# Reading a nanobody interface, replacement by replacement

The starting design is a nanobody resting against the helices of a DUF5133 domain-containing protein from Streptomyces.

Target: MLVVPDPKIVRGLLTRYACLRIAFAENEGRERARELEDVSYTLCITMGARTVDDAVAAADTLLVAQAAGRGRVQEPDGGDGLPTSPADCPAPGDIPSVAP

Starting nanobody: EVQLVESGGGVVQPGGSLRLSCAASGFTIRGYILYWYRQAAGIERELIASIYPFGITAYVDSVKGRFTISRDNSENTMYLQMNSLRAEDTGLYYCAAQRGFSPYGRPDYWGQGTLVTVSS

The two are predicted to dock like this:
Amino acid sequence: MLVVPDPKIVRGLLTRYACLRIAFAENEGRERARELEDVSYTLCITMGARTVDDAVAAADTLLVAQAAGRGRVQEPDGGDGLPTSPADCPAPGDIPSVAP
Amino acid sequence: EVQLVESGGGVVQPGGSLRLSCAASGFTIRGYILYWYRQAAGIERELIASIYPFGITAYVDSVKGRFTISRDNSENTMYLQMNSLRAEDTGLYYCAAQRGFSPYGRPDYWGQGTLVTVSS
């Protein structure tokens, strides 16, 4: 049985992923590629998926289900330090790597 | 038949605003990553903004704080609000859509482009 990931953490990882994809498209370099690979790996582990594509698809499904299942005016605007605005990307390399 | 059709381009003064639209037909945008690209004369086409199905967005630094990408799945349309326009924003603006979320993914569908000219 898998633990369902916290939607706030998942949203933060997806935001980082989206930002790194743009940064990589802007300047294709080894450092940007490594950062993109690191967040992609973290997404895979977090979502229990084998590929980034499956991880992001699972994350999308989770976030859509959360929105649909919470049809009330219940916005978890908790201010946990995760970005709540899509425009507020963290600086590259600020997401800690997970140790074995 | 799949189509993406941009509209809203035109000539504006520096500091002005424009709102671009990208209307999709032949598929639903709901599950797609949507993008805006621009191409200035003599420069390769560049990705400037992205929006994911659940509303997460990202921008290149040169447009952050000035441009806002949004989507309306019920109208099958994406938008780009462009504020504080500068001469360097002049170019042909394309919308694009990608099925799937691979980090190496490329858009499956492209619009024809709408011209934005920022000129005194």

Numbering runs sequentially along each chain, without an antibody scheme. All structures and outcomes come from comparing predicted interfaces, not from measurement.

The binder's CDR2 loop lays Tyr52, Phe54, Ile56 and Ala58 along the target from Arg11 to Ile22. In its CDR3, Phe101 and Pro103 settle around target Tyr17 and Asp53. Binder Tyr35 and the CDR3 backbone hydrogen-bond to target Arg21. This design is the current lead until another beats it.

## 1. G55L/A58I/G100Y

Q: Binder Gly55 has no steady partner, Ala58 packs against target Ala18, Cys19 and Ile22, and Gly100 grazes target Asp53. Is G55L/A58I/G100Y expected to keep, gain or lose binding?

A: Likely to lose much of it. No reliable pose emerges, perhaps because the larger side chains crowd the interface.

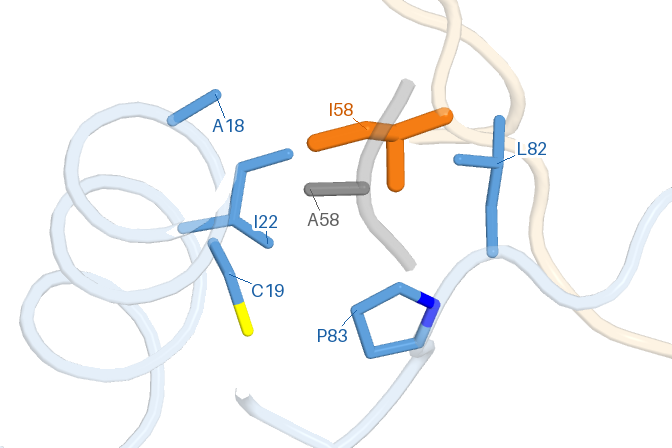
A58I beside target Ala18, Cys19 and Ile22, with the old side chain gray, the new orange and the target blue. Throughout, dashed lines are the polar contacts of just the one model drawn; only those that persist from model to model count as bonds in the text.

## 2. Y52L/T57L/G100Y

Q: Binder Tyr52 rests on target Tyr17 and Ala18, while Thr57 and Gly100 brush target Pro86 and Asp53. Y52L/T57L/G100Y: keep or toss?

A: Toss; predicted binding falls sharply. The pose is too uncertain to show why.

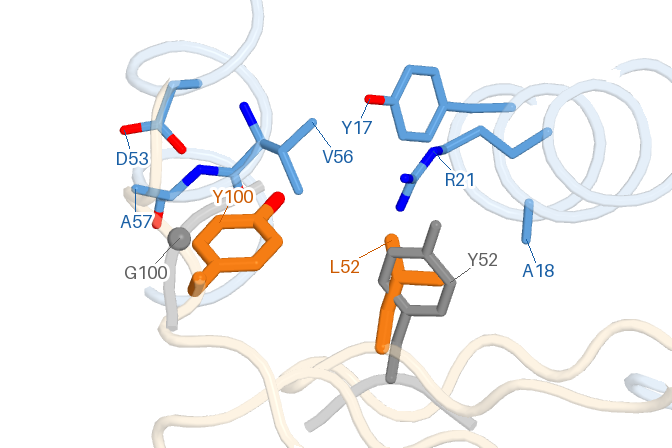
Y52L/G100Y on the earlier pose, near target Tyr17 and Asp53.

## 3. Y35T/F54W/A58K

Q: Binder Tyr35 bonds to target Arg21, Phe54 covers target Leu14 and Asp60, and Ala58 faces target Ala18. Does Y35T/F54W/A58K beat the current lead?

A: No, it is modelled as far poorer, without a dependable pose. Burying lysine's charge may contribute.

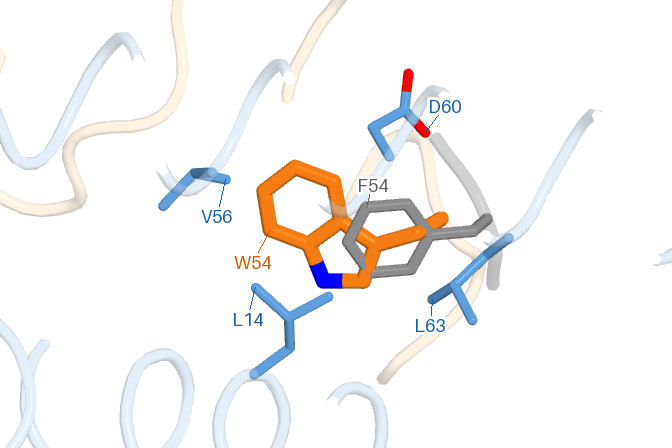
F54W on the earlier pose, near target Leu14 and Asp60.

## 4. I33Q/A58L/Y59H

Q: Binder Ile33 and Tyr59 skim target Arg21 and Ile22, and Ala58 fits against target Ala18. Should I33Q/A58L/Y59H gain binding or lose it?

A: A large loss is predicted, with placement uncertain. Repeated losses suggest little room at binder position 58.

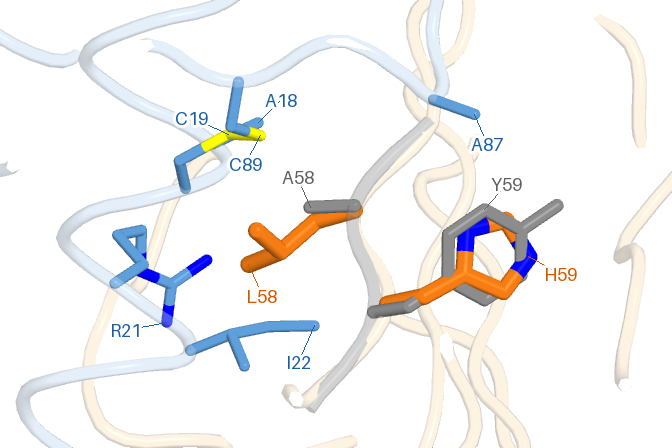
A58L/Y59H on the earlier pose, near target Ala18 and Ile22.

## 5. P53S/I56L/F101Y

Q: Binder Pro53 grazes target Asp60, Ile56 covers target Arg11, Leu14 and Thr15, and Phe101 lies against target Asp53, Val56 and Ala57. Keep or toss P53S/I56L/F101Y?

A: Toss; computed binding worsens greatly. Binder Ser53 hydrogen-bonds to target Asp60, but the pose shifts and binder Pro103 releases target Tyr17 and Arg21, probably outweighing that gain.

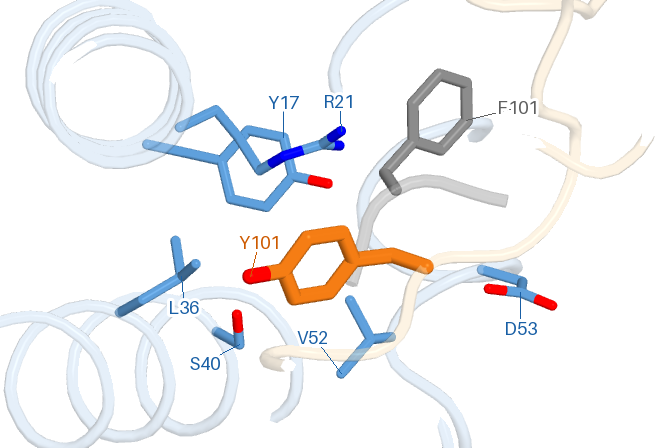
F101Y near target Tyr17 and Asp53, with the old binder laid onto the new pose.

## 6. F54Y/Q98W/Y104H

Q: Binder Phe54 contacts target Leu14 and Asp60, while Gln98 and Tyr104 brush target Arg21 and Glu37. Is F54Y/Q98W/Y104H the better binder?

A: No, it is predicted to be much poorer. No trustworthy pose explains the loss.

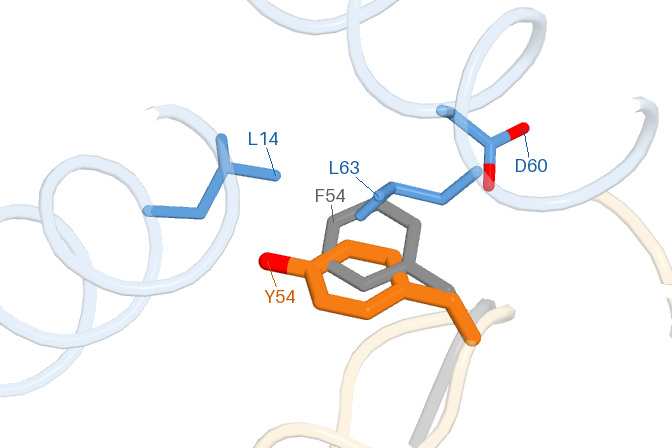
F54Y on the earlier pose, near target Leu14 and Asp60.

## 7. F54I/A58T/G100N

Q: Binder Phe54 meets target Leu14, Ala58 meets target Ala18, and Gly100 skims target Asp53. How is F54I/A58T/G100N expected to affect binding?

A: A steep loss is likely. The replacements preserve local packing, but binder Pro103 loses target Arg21 and Val52, suggesting a disturbed CDR3.

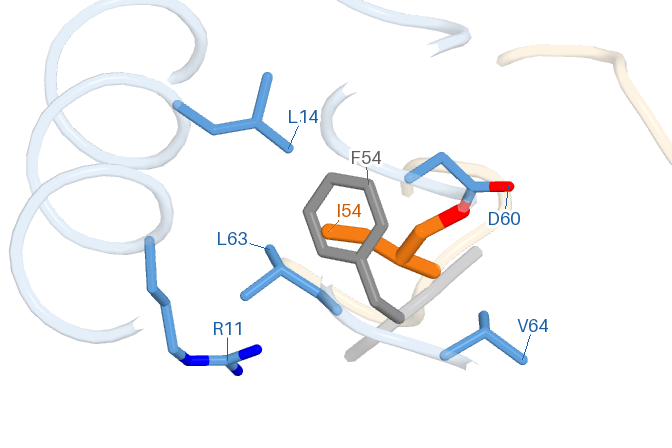
F54I beside target Leu14, Asp60 and Leu63.

## 8. G55N/Y59V/G100S

Q: Binder Gly55 lacks a steady contact, while Tyr59 and Gly100 lightly touch target Ile22 and Asp53. G55N/Y59V/G100S: keep or toss?

A: Keep; predicted binding improves, making this the current lead. Binder Ser100 hydrogen-bonds to target Asp53, and binder Tyr52 to target Arg21. A small hydroxyl plausibly suits that carboxylate, though no replacement is tested alone.

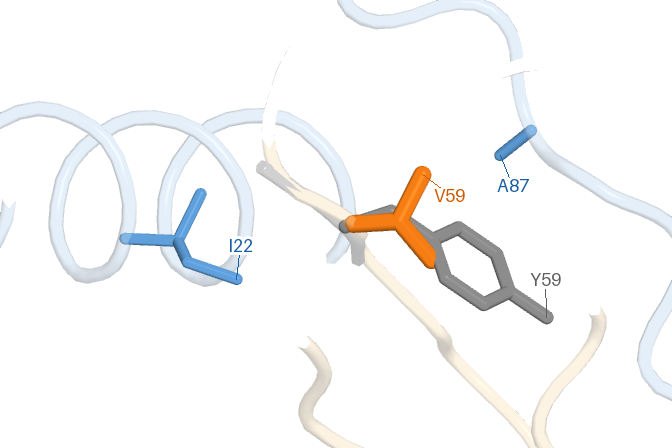
Y59V beside target Ile22 and Ala87.

## 9. F54D/I56L/F101E

Q: Binder Phe54 packs against target Leu14 and Asp60, Ile56 against target Thr15, and Phe101 against target Asp53. Does F54D/I56L/F101E improve on the current lead?

A: No, modelled binding is far weaker and the pose unreliable. The new carboxylates may repel those target aspartates.

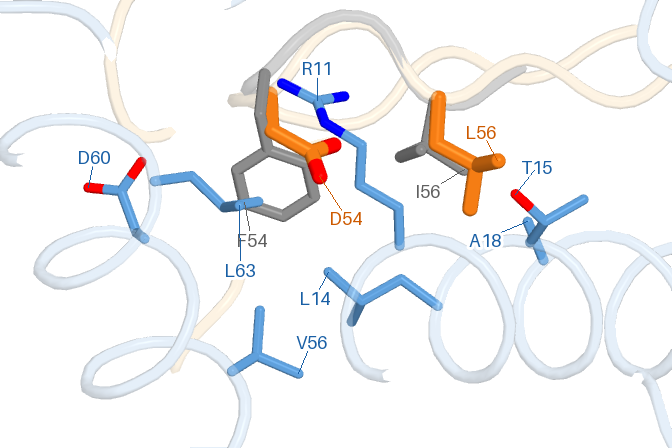
F54D/I56L on the earlier pose, near target Leu14 and Asp60.

## 10. N55G/Q98K/F101Y

Q: Binder Asn55 and Gln98 graze target Leu82 and Arg21, while Phe101 covers target Asp53 and Val56. Should N55G/Q98K/F101Y keep, gain or lose binding?

A: Likely a heavy loss, with no settled pose. Lysine near target Arg21 could be unfavorable, since both are positive.

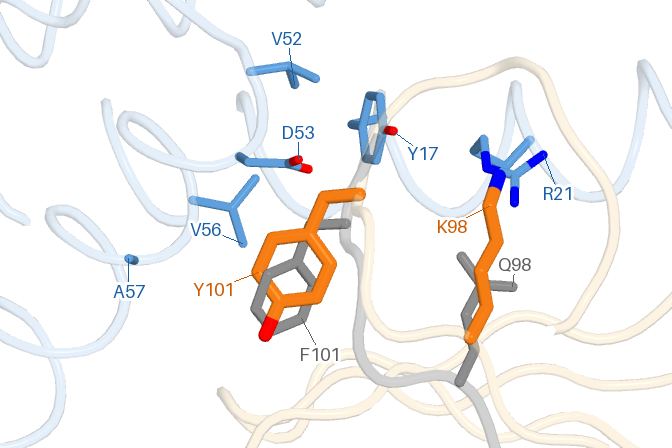
Q98K/F101Y beside target Arg21 and Asp53.

## 11. F54S/V59Y/F101Y

Q: Binder Phe54 spans target Leu14, Val56, Asp60 and Leu63, Val59 brushes target Ile22, and Phe101 covers target Asp53 and Val56. Keep or toss F54S/V59Y/F101Y?

A: Keep; predicted binding improves greatly, and this becomes the current lead. Binder Ser54 and Tyr101 both hydrogen-bond to target Asp60, while the restored Tyr59 stays peripheral. Variants 5 and 10 pair Tyr101 with Phe54 and fare badly, so shrinking binder residue 54 may let the tyrosine reach the aspartate.

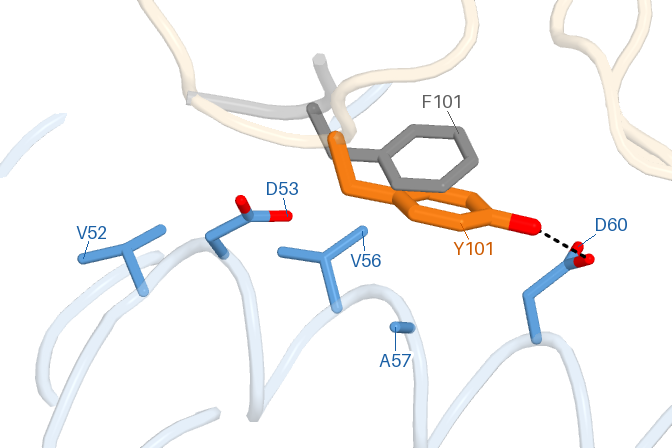
F101Y beside target Asp53, Val56 and Asp60.

## 12. Y52F/P53I/I56L

Q: Binder Tyr52 now rests on target Leu14 and Ala18, Pro53 on target Asp60, and Ile56 on target Leu14, Thr15 and Leu63. Is Y52F/P53I/I56L better?

A: No, it is computed to be poorer. Binder Phe52 packs more widely, but CDR3 loses its backbone bonds to target Arg21, a likely cost.

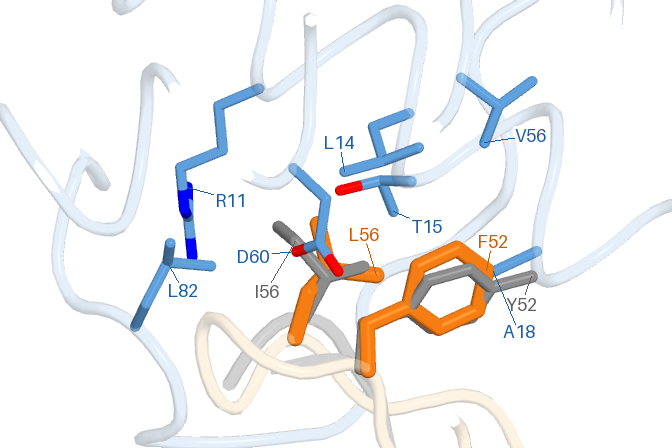
Y52F/I56L beside target Leu14, Thr15 and Ala18.

## 13. G31S/Y52I/S100D

Q: Binder Gly31 has no steady partner, Tyr52 covers target Leu14 and Ala18, and Ser100 now only grazes target Asp53. Is G31S/Y52I/S100D expected to gain or lose binding?

A: Likely to lose it. Binder Ile52 retains only target Leu14, and binder Asp100 sits close to target Asp53, probably repelling it.

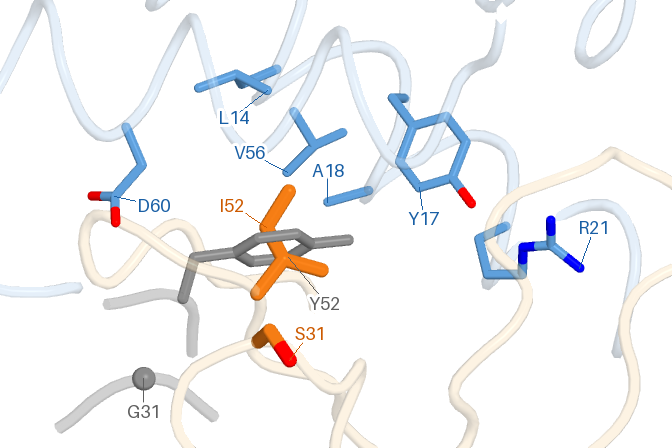
G31S/Y52I with target Leu14, Tyr17 and Ala18.

## 14. I56Q/Y59R/Y101M

Q: Binder Ile56 contacts target Thr15, Tyr59 skims target Ile22, and Tyr101 bonds to target Asp60. I56Q/Y59R/Y101M: keep or toss?

A: Toss; modelled binding drops steeply. Binder Gln56 hydrogen-bonds to target Thr15 and Arg59 forms a salt bridge with target Asp88. These apparently cannot offset methionine's lost hold on target Asp60.

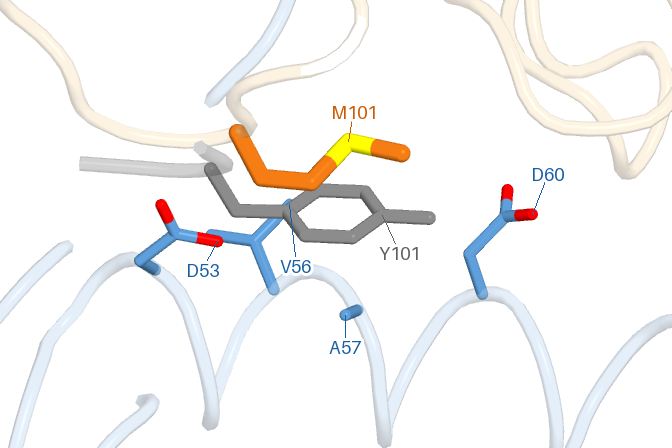
Y101M beside target Asp53 and Asp60.

## 15. Y52W/Y101W/Y104A

Q: Binder Tyr52 meets target Leu14, Tyr101 holds target Asp60, and Tyr104 leans on target Phe24. Does Y52W/Y101W/Y104A outdo the current lead?

A: No, predicted binding is weaker. Binder Trp52 spreads further, but Trp101 scarcely reaches target Ala57, suggesting it cannot fit tyrosine's place.

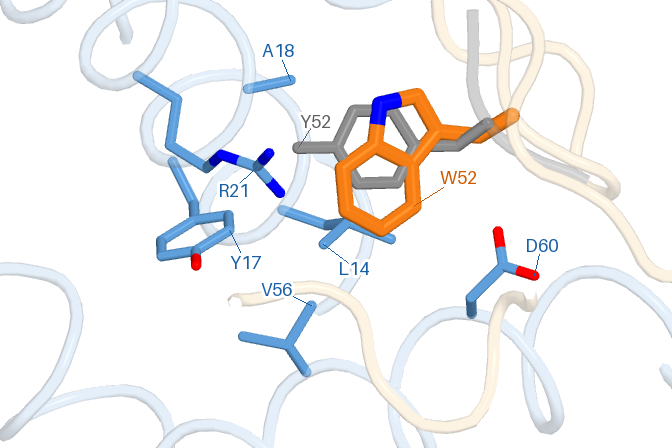
Y52W beside target Leu14, Tyr17 and Val56.

## 16. Y59L/Q98Y/S100R

Q: Binder Tyr59, Gln98 and Ser100 brush target Ile22, Arg21 and Asp53, respectively. Should Y59L/Q98Y/S100R keep, gain or lose binding?

A: A large loss is expected. Binder Arg100 finds no steady partner despite its complementary charge, and Tyr101 loses its bonds to target Tyr17 and Asp60. Added bulk may distort CDR3.

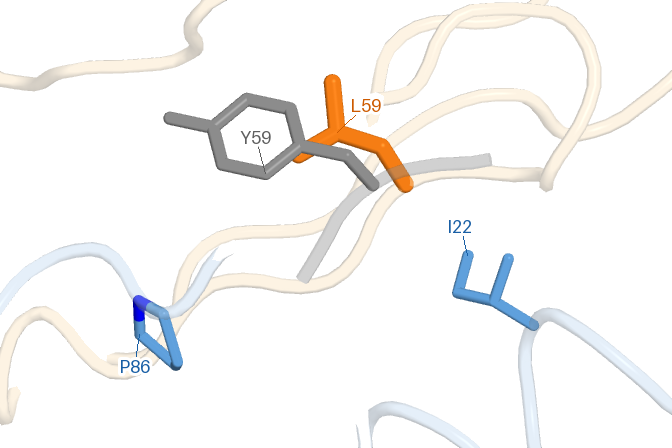
Y59L beside target Ile22 and Pro86.

## 17. Y52W/S102Y/P103Q

Q: Binder Tyr52 covers target Leu14, Ser102 grazes target Asp53, and Pro103 nestles among target Tyr17, Leu36 and Val52. Keep or toss Y52W/S102Y/P103Q?

A: Either; predicted binding is about unchanged, so the current lead stays. The pose shifts and binder Gln103 gives up proline's packing. New bonds from binder Tyr102 to target Asp54 and binder Tyr104 to target Ala18 and Arg21 may compensate.

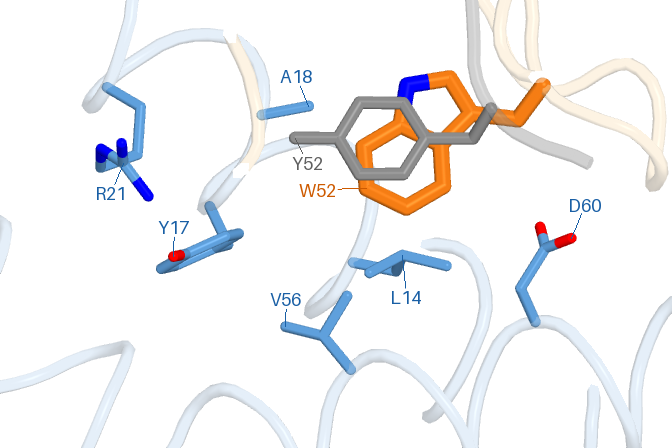
Y52W beside target Leu14, Ala18 and Asp60.

## 18. P53R/S54Y/Y59V

Q: Binder Pro53 and Ser54 engage target Asp60, while Tyr59 skims target Ile22. Is P53R/S54Y/Y59V a better binder?

A: No, it is modelled as far poorer. Binder Arg53 bonds to target Thr61 and Tyr54 packs broadly, but losing serine's side-chain bond to target Asp60 may matter more.

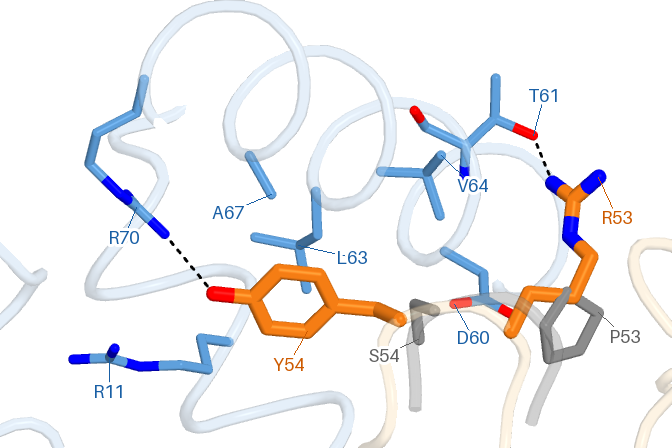
P53R/S54Y beside target Asp60, Thr61 and Leu63.

## 19. P53L/I56L/Y104D

Q: Binder Pro53, Ile56 and Tyr104 rest on target Asp60, Leu14 and Phe24, respectively. Is P53L/I56L/Y104D expected to gain or lose binding?

A: Likely to lose a great deal. The nanobody docks differently, with its Leu56 moving to target Asp60, Thr61 and Val64 and its Asp104 unpartnered. Removing the rigid proline may help unsettle CDR2.

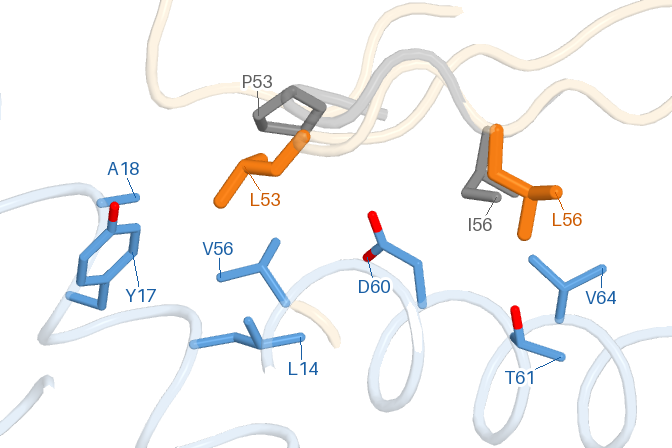
P53L/I56L near target Ala18 and Asp60, with the old binder laid onto the new pose.

## What the predictions favor

The best design is variant 11, which carries F54S/G55N/G100S/F101Y relative to the start. Its interface is confidently modelled and its predicted binding far better.

Final nanobody: EVQLVESGGGVVQPGGSLRLSCAASGFTIRGYILYWYRQAAGIERELIASIYPSNITAYVDSVKGRFTISRDNSENTMYLQMNSLRAEDTGLYYCAAQRSYSPYGRPDYWGQGTLVTVSS

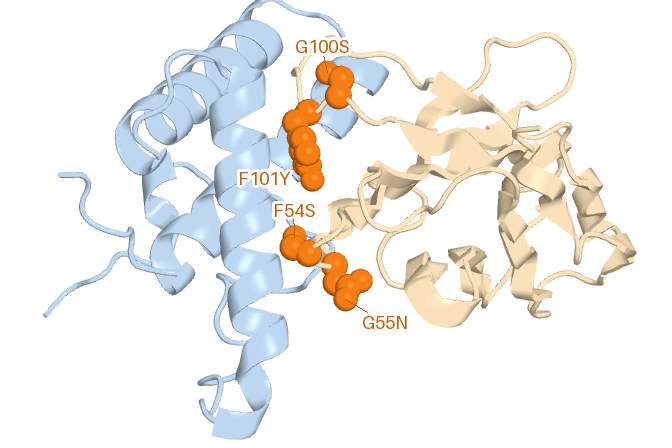
The final complex, with the target pale blue, the binder pale orange and changed side chains as orange spheres.

Because replacements arrive together, individual preferences are inferences. The predictions favor neutral hydrogen-bond donors facing the target's aspartates: binder Ser54 paired with Tyr101 at target Asp60, and a small serine at binder position 100 near target Asp53.

They also favor retaining binder Leu47, Tyr52, Ile56 and compact Ala58 for hydrophobic packing along the target from Leu14 to Ala25. Binder Pro53 suits target Asp60, Pro103 suits the patch of target Tyr17, Leu36 and Val52, and Tyr35 joins the CDR3 backbone in holding target Arg21.

On the binder, they disfavor acids at positions 54, 100 and 101, bulk at 58 or 100, and a large residue at 54 alongside Tyr101. New contacts elsewhere seldom repay a loosened hold on target Arg21 or Asp60.